User: The target is a bacterial DUF3303 domain-containing protein: MQHYLIVWSFPTVEGSWQSCPGFADYINGGCPGDQFDGFALQYRVCEPISGSGVAIVQATDIGKVWAHLGPWIEGYGIQFEVNAVVTDREFASMWPAVEAAAAVV

The starting nanobody, numbered sequentially rather than by an antibody scheme: QVQLQESGGGLVEAGGSLRLSCLGSGLTSSIFYEGWFRQAPGKEREFVASIQVRNGGTNYADSVKGRFTISRDNAKNTVYLQMSSLKPEDTAVYYCAGWIREMKWVWGQGTQVTVSS

Predicted starting complex, target first:
């Protein structure tokens, strides 16, 4: 499973405000898109004043992340930035190989 | 409009099995997720299981994992909840629900499930 950082934002205040009842209902209804085979949402924090937020997810590949985001893109036109990321432990475990590669001319 | 109709509720003994069905009609192409919720007397409605229409991905409440299975027959526009190893604590009105493009739940009427000891 690979970690991804998702940053979302609404392009307009009007769009963000209009989404609030639906997002609250989604959450109160058990977040039905947040877990499926090859995908799991780990953390979500919202910044409702600015109409943005951040999530950390694990997925087997980026296609699973896209499948998660699709309804939100299609339904609300939410903009997403998605980056592959590593944990601090993964960072430390990767460093010896990176250091070795960088030592080559 | 999307409309949902549950069936298959009834009385079943503890340890038994029951299969609920939910038939969708109307603009069913607008449904992203389908699910089952339940409400026991004097309690809040709670999430039971959901399925993603497009990819078949499933999610379950911890209290039903390993005992309940949600599935969908796309040709029939029908979602199922196969319940097994039923307990008296599973007694509730079970509601089918669809999360539609307008970003809200559409609810069925509910079907009673009663598990006797």
């Amino acid at each position: 499973m690979q970690h991804y950082l998702i940053v979302w934002s609404f392009p307009t205040v009007e769009g963000s405000w209009q989404s609030c009842p639906g997002f609250a209902d989604y959450i109160n209804g058990g977040c039905p898109g947040d877990q499926f085979d090859g995908f799991a949402l780990q953390y979500r924090v919202c910044e409702p004043i600015s109409g943005s937020g951040v999530a950390i997810v694990q997925a087997t590949d980026i296609g699973k992340v896209w499948a998660h985001l699709g309804p939100w893109i299609e339904g609300y036109g939410i903009q997403f930035e998605v980056n592959a990321v590593v944990t601090d432990r993964e960072f430390a475990s990767m460093w010896p190989a990176v250091e070795a590669a960088a030592a080559v001319v | 409009q999307v409309q949902l109709q549950e069936s298959g509720g009834g009385l079943v003994e503890a340890g038994g099995s029951l299969r609920l069905s939910c038939l969708g009609s109307g603009l069913t192409s607008s449904i992203f997720y389908e699910g089952w919720f339940r409400q026991a007397p004097g309690k809040e409605r709670e999430f039971v299981a959901s399925i993603q229409v497009r990819n078949g991905g499933t999610n379950y409440a911890d209290s039903v994992k390993g005992r309940f299975t949600i599935s969908r027959d796309n040709a029939k526009n029908t979602v199922y909840l196969q319940m097994s190893s039923l307990k008296p604590e599973d007694t509730a009105v079970y509601y089918c629900a669809g999360w539609i493009r307008e970003m809200k739940w559409v609810w069925g009427q509910g079907t009673q499930v009663t598990v006797s000891s």

Expert: Every structure and binding outcome here comes from prediction, not measurement.

User: What do R101G and M103L do in the binder's CDR3?

Expert: They are predicted to impair binding. R101 originally forms a salt bridge with target E74, while M103 rests against target W72 and Y76. Glycine removes the charge and leucine branches where methionine is flexible, but the mutant has no reliable pose to show which matters. The starting design remains the reference.

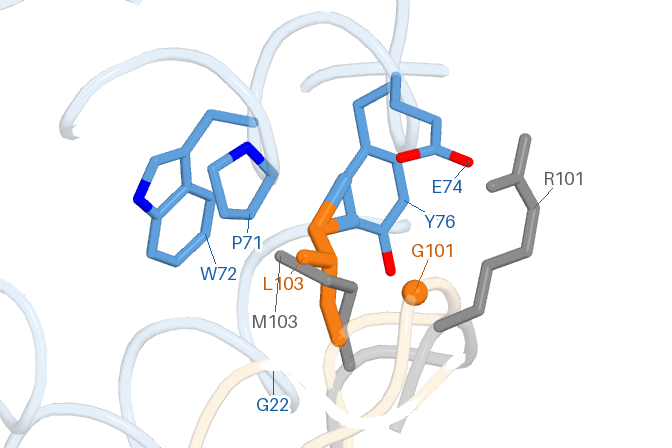
R101G and M103L near target W72, E74 and Y76, with old side chains gray, new ones orange and target residues blue. Here and below, any dashes link polar atoms that lie close in one sampled model; some don't hold up in repeat predictions, and the text doesn't count them.

User: What about Q52F and N55E in CDR2?

Expert: This pair is predicted to improve binding greatly. Q52 contacts target F36, whereas F52 covers G33 as well. N55 only grazes F36, but the longer E55 lies against target F36 and A67 and forms a salt bridge with K64. Both aromatic packing and charge pairing plausibly help. This mutant becomes the reference.

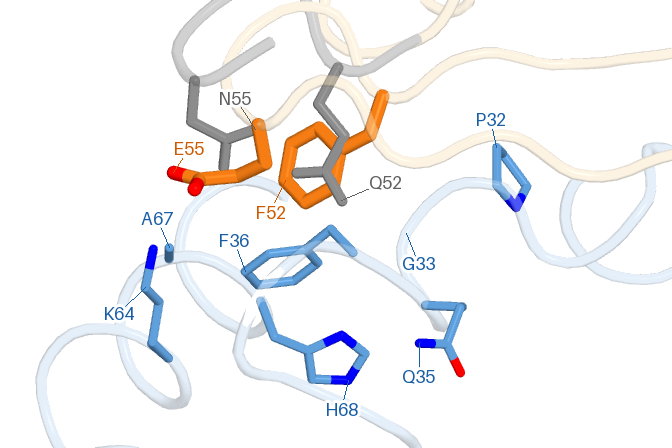
Q52F and N55E beside target G33, F36, K64 and A67.

User: And F32K in CDR1 with S50Y in CDR2?

Expert: Predicted binding is severely impaired. K32 keeps contact with target P71, adding a hydrogen bond to its backbone and a salt bridge to E74. Y50 stays against target P32 and bonds to the G29 backbone. However, binder F47 loses target G29 and G30, suggesting that the bulky tyrosine displaces nearby framework packing.

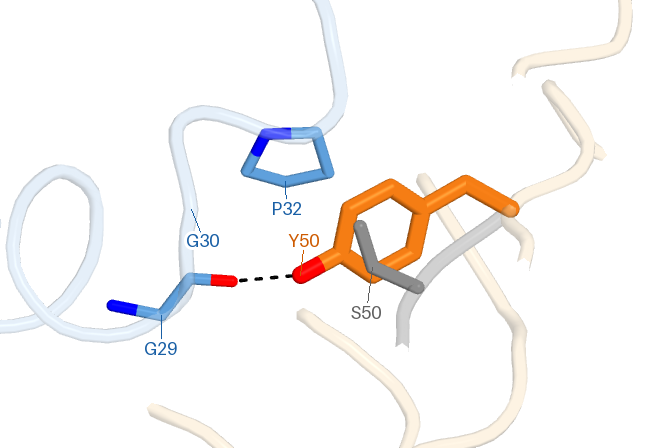
S50Y beside target G29, G30 and P32.

User: How do Y33F in CDR1 and T58V in CDR2 fare?

Expert: They are expected to impair binding. F33 touches the same target residues as tyrosine (Y26, P32, G33 and P71), and position 58 only brushes target Q35 either way. Binder M103 loses target G75. Each mutation removes a hydroxyl, but the contacts do not clearly explain the decline.

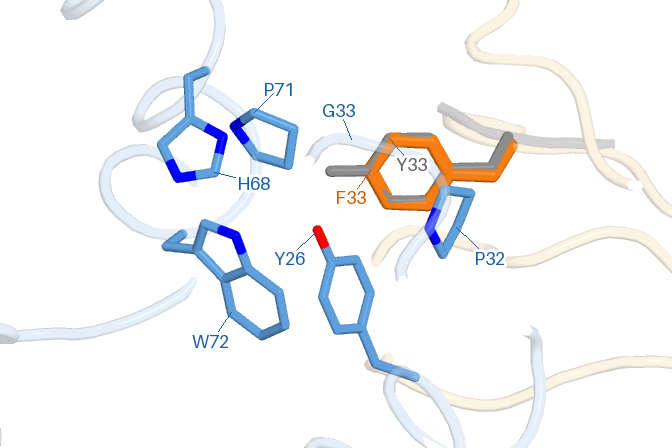
Y33F among target Y26, P32, G33 and P71.

User: What happens with Y33D and, in CDR2, R54L?

Expert: The prediction is strongly impaired binding, with no dependable pose. R54 hardly reaches target E74 in the reference, while Y33 nestles among target Y26, P32, G33 and P71. Putting a short, charged aspartate in that largely nonpolar patch seems the likelier cause.

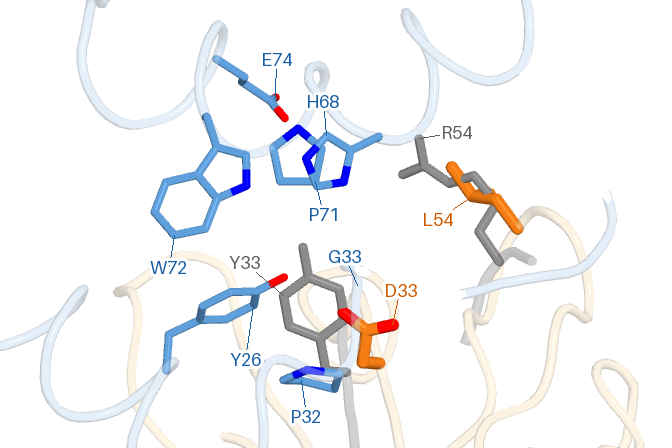
Y33D and R54L with target Y26, P32, P71 and E74.

User: And S50Q with W105F in CDR3?

Expert: Together they are predicted to impair binding sharply. Q50 adds a hydrogen bond to the backbone of target P32, and F105 retains tryptophan's contacts with target D25, G29 and P32. Yet binder Y33 loses target Y26, and F47 again loses G29 and G30. The parallel with S50Y suggests limited room at position 50.

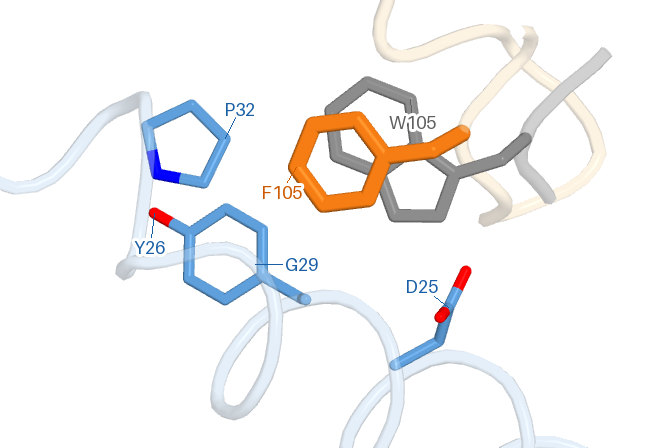
W105F beside target D25, G29 and P32.

User: What do Y33F, F52P and E55V do together?

Expert: Modelled binding is heavily impaired. F33 loses target Y26, binder P52 gives up G33 and scarcely meets F36, and V55 keeps F36 without A67 or the K64 salt bridge. New hydrogen bonds from the binder's G56 and G57 backbone to target D37 apparently cannot compensate.

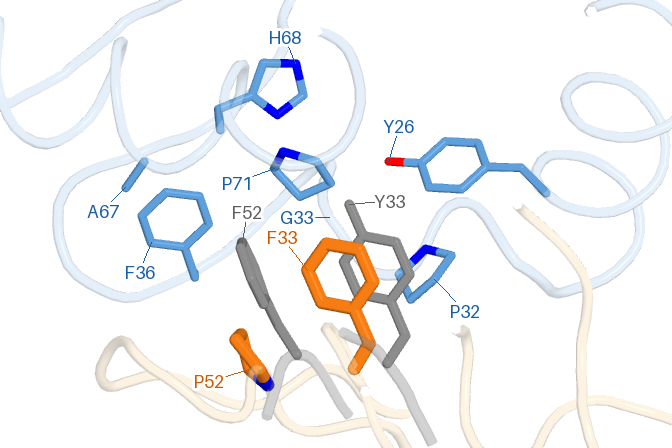
Y33F and F52P near target Y26, G33 and F36.

User: How about F32Y with W99Y in CDR3?

Expert: These mutations are predicted to improve binding. Y32 keeps a ring against target P71 and now hydrogen-bonds to E74. Y99 preserves tryptophan's packing with target D25 and Y26 while bonding to the G22 backbone. Tyrosine may suit both sites by combining a ring with a hydrogen-bond donor. Both enter the reference.

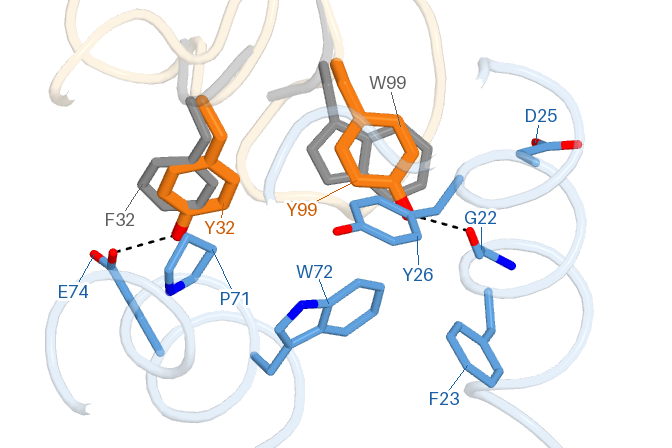
F32Y and W99Y with target G22, D25, Y26, P71 and E74.

User: And R101K with E102Q in CDR3?

Expert: Predicted binding is essentially unchanged, so the reference stays. K101 loses arginine's salt bridge and only skims target E74 and G75, while position 102 makes no lasting contact in either form. That salt bridge therefore looks dispensable here.

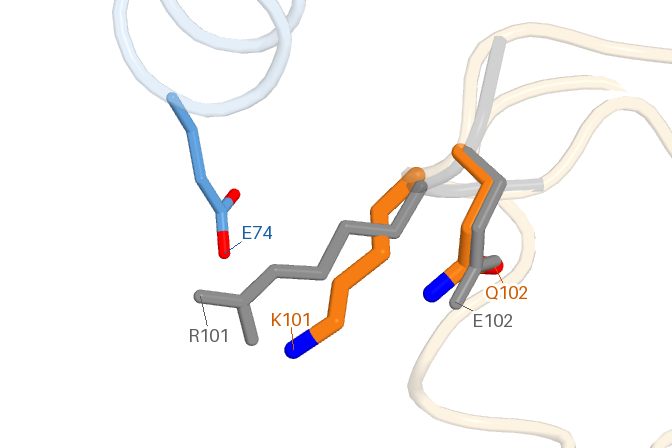
R101K and E102Q shown with target E74.

User: What comes of S50N and F52Y?

Expert: They leave expected binding about the same, and neither is kept. Both retain their packing, with N50 adding hydrogen bonds to the target backbone at G29 and G30, and Y52 at A67. Binder E55 regains a salt bridge to target K64 that the reference lacks, but binder N59 loses its bond to G30. The new bonds may merely repay the cost of taking polar groups out of water.

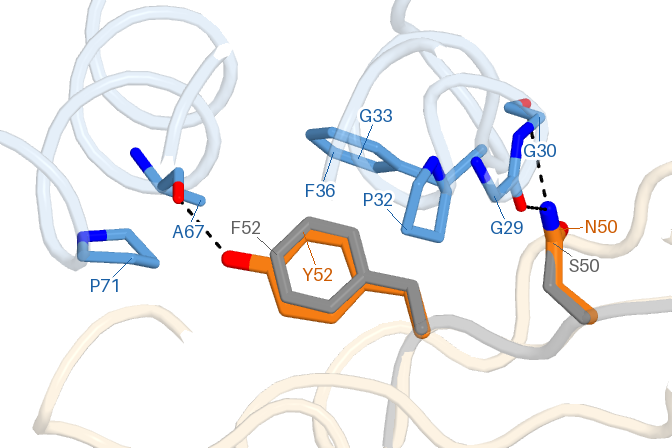
S50N and F52Y near target G29, G30, F36 and A67.

User: What about E55L and Y99T?

Expert: This mutant is predicted to impair binding. L55 keeps target F36 but loses A67. The short T99 has no stable contact where tyrosine reaches target G22, D25 and Y26, and binder W105 loses target P32. Reduced packing probably outweighs the new contact between binder E102 and target Y76.

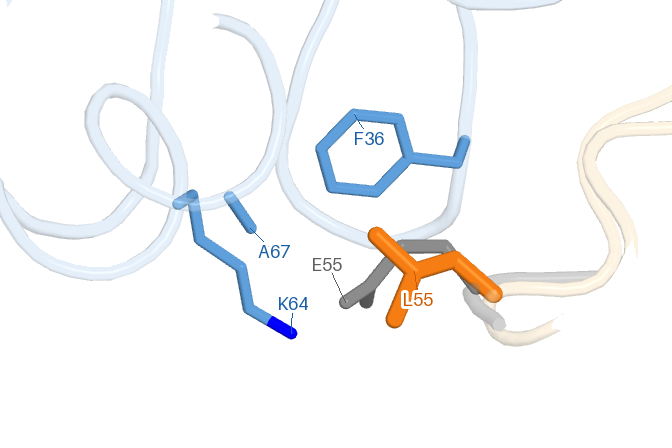
E55L beside target F36, K64 and A67.

User: How do R101L, E102Q and W105Q behave together?

Expert: Binding is predicted to improve, and all three join the reference. L101 trades the salt bridge for packing against target E74 and G75. Position 102, previously unengaged, now contacts and hydrogen-bonds with target G75 and Y76. The smaller Q105 retains only target D25. Binder Y99 moves its hydrogen bond from G22 to D25 and leaves Y26, while M103 exchanges target Y76 for G22 and P71. CDR3 seems to resettle as a whole, so no single mutation earns the credit.

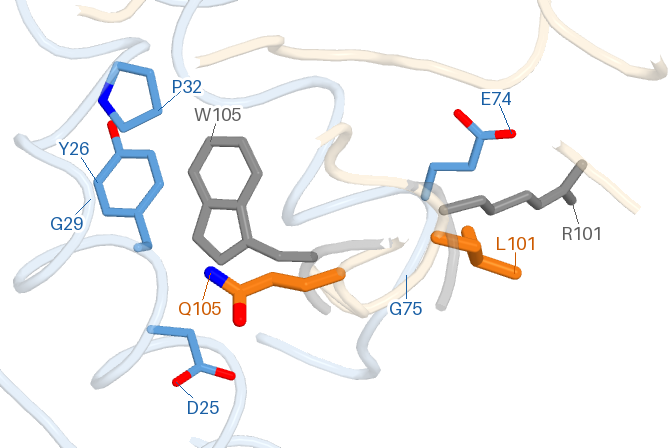
R101L and W105Q with target D25, G29, E74 and G75.

User: And E55R with L101S?

Expert: They are predicted to impair binding severely, and the mutant cannot be placed with confidence. E55 lies against target F36 and A67, near K64, which could repel arginine. Serine may also forfeit leucine's packing against target E74 and G75.

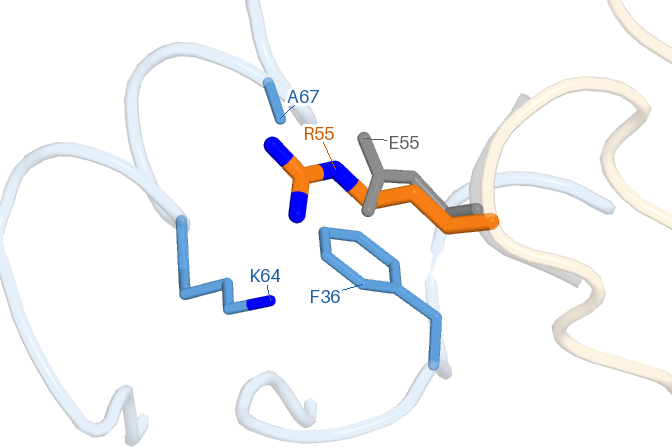
E55R overlaid on the reference pose near target F36, K64 and A67.

User: What do Y32H and, in CDR2, G57W do?

Expert: Computed binding is greatly impaired, without a trustworthy pose. G57 lightly touches target P32, Q35 and F36, where tryptophan may not fit. Histidine may also fail to reproduce Y32's contact with target P71 and hydrogen bond to E74.

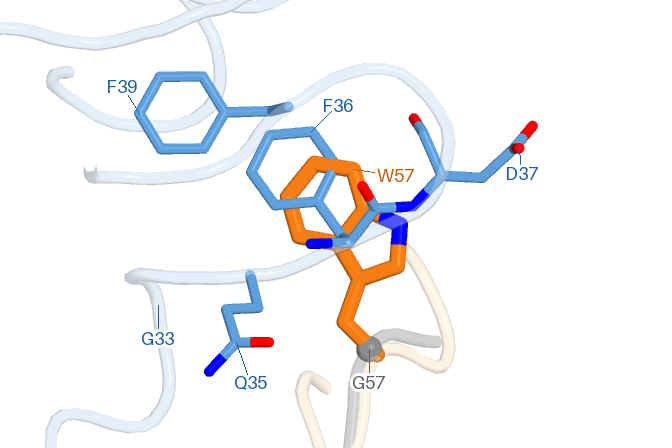
G57W overlaid on the reference pose near target Q35, F36 and D37.

User: How about Y33M and L101H?

Expert: This pair is expected to impair binding strongly. Methionine removes the ring lying among target Y26, P32, G33 and P71, and histidine puts a more polar group by target E74 and G75. Lost packing is plausible, though no convincing pose emerges to confirm it.

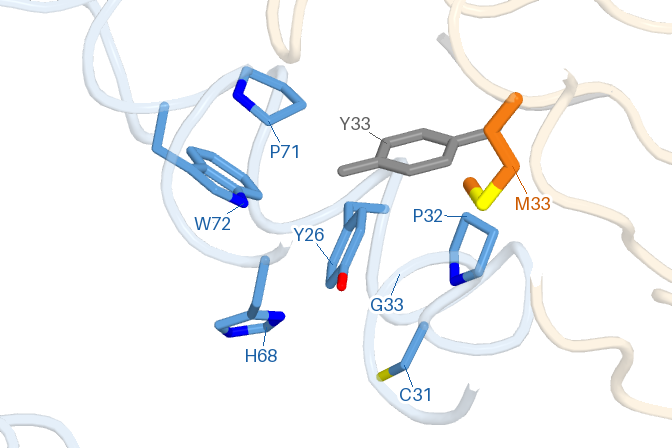
Y33M overlaid on the reference pose among target Y26, P32 and P71.

User: And F52Q, L101K and Q102E?

Expert: Predicted binding is impaired. Q52 keeps target G33 and F36 and even hydrogen-bonds to the backbone of P32 and Q35. However, K101 loses target E74, and E102 loses the bond to the G75 backbone. Binder Y33, E55 and Y99 also lose packing against target P71, A67 and D25 respectively, suggesting a looser fit overall.

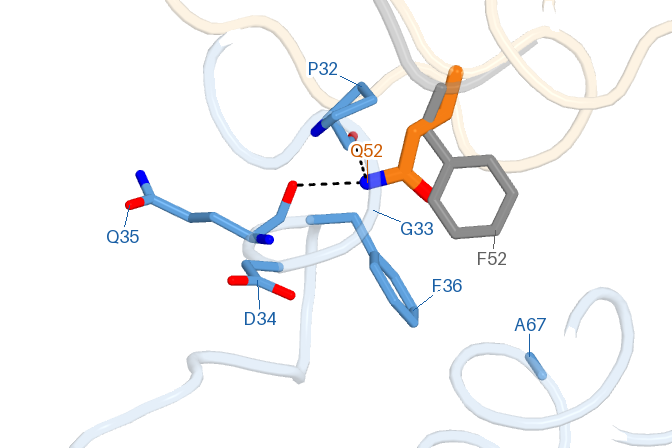
F52Q beside target P32, G33, Q35 and F36.

User: Which design comes out best overall?

Expert: The one carrying F32Y, Q52F, N55E, W99Y, R101L, E102Q and W105Q is predicted to bind far better than the start, with a confidently modelled interface.

Its sequence is: QVQLQESGGGLVEAGGSLRLSCLGSGLTSSIYYEGWFRQAPGKEREFVASIFVREGGTNYADSVKGRFTISRDNAKNTVYLQMSSLKPEDTAVYYCAGYILQMKQVWGQGTQVTVSS

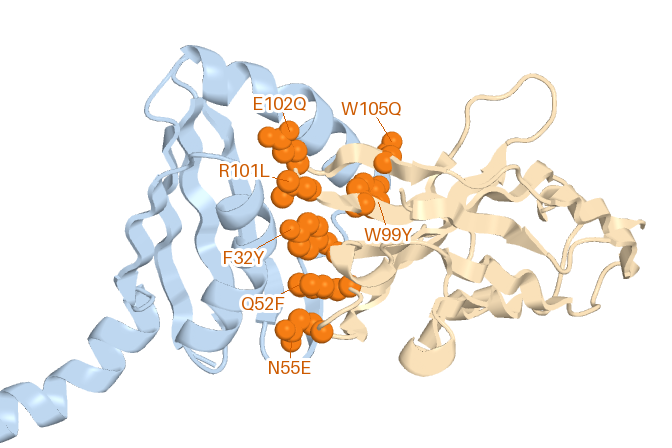
The final complex, with the target pale blue, the binder pale orange and mutated side chains as orange spheres.

User: What does this target want from a binder?

Expert: The predictions favor aromatic rings against its prolines, glycines and aromatic residues: binder Y33 among target Y26, P32, G33 and P71, Y32 by P71 and E74, and phenylalanine or perhaps tyrosine at 52 over G33 and F36. They also favor glutamate at 55, near target K64, and a small residue at 50, which seems to let framework F47 reach target G29 and G30.

In CDR3, the preferred combination places Y99 and Q105 against target D25, nonpolar L101 and M103 along the helix spanning P71 to G75, and a hydrogen-bonding Q102 at G75 and Y76.

The predictions argue against replacing Y33, adding bulk at 50 or 57, putting a positive charge at 55, or using very short side chains at 99 or 101. Extra hydrogen bonds do not appear to make up for lost packing. Because every mutant combines mutations, each of these single-position preferences remains an inference.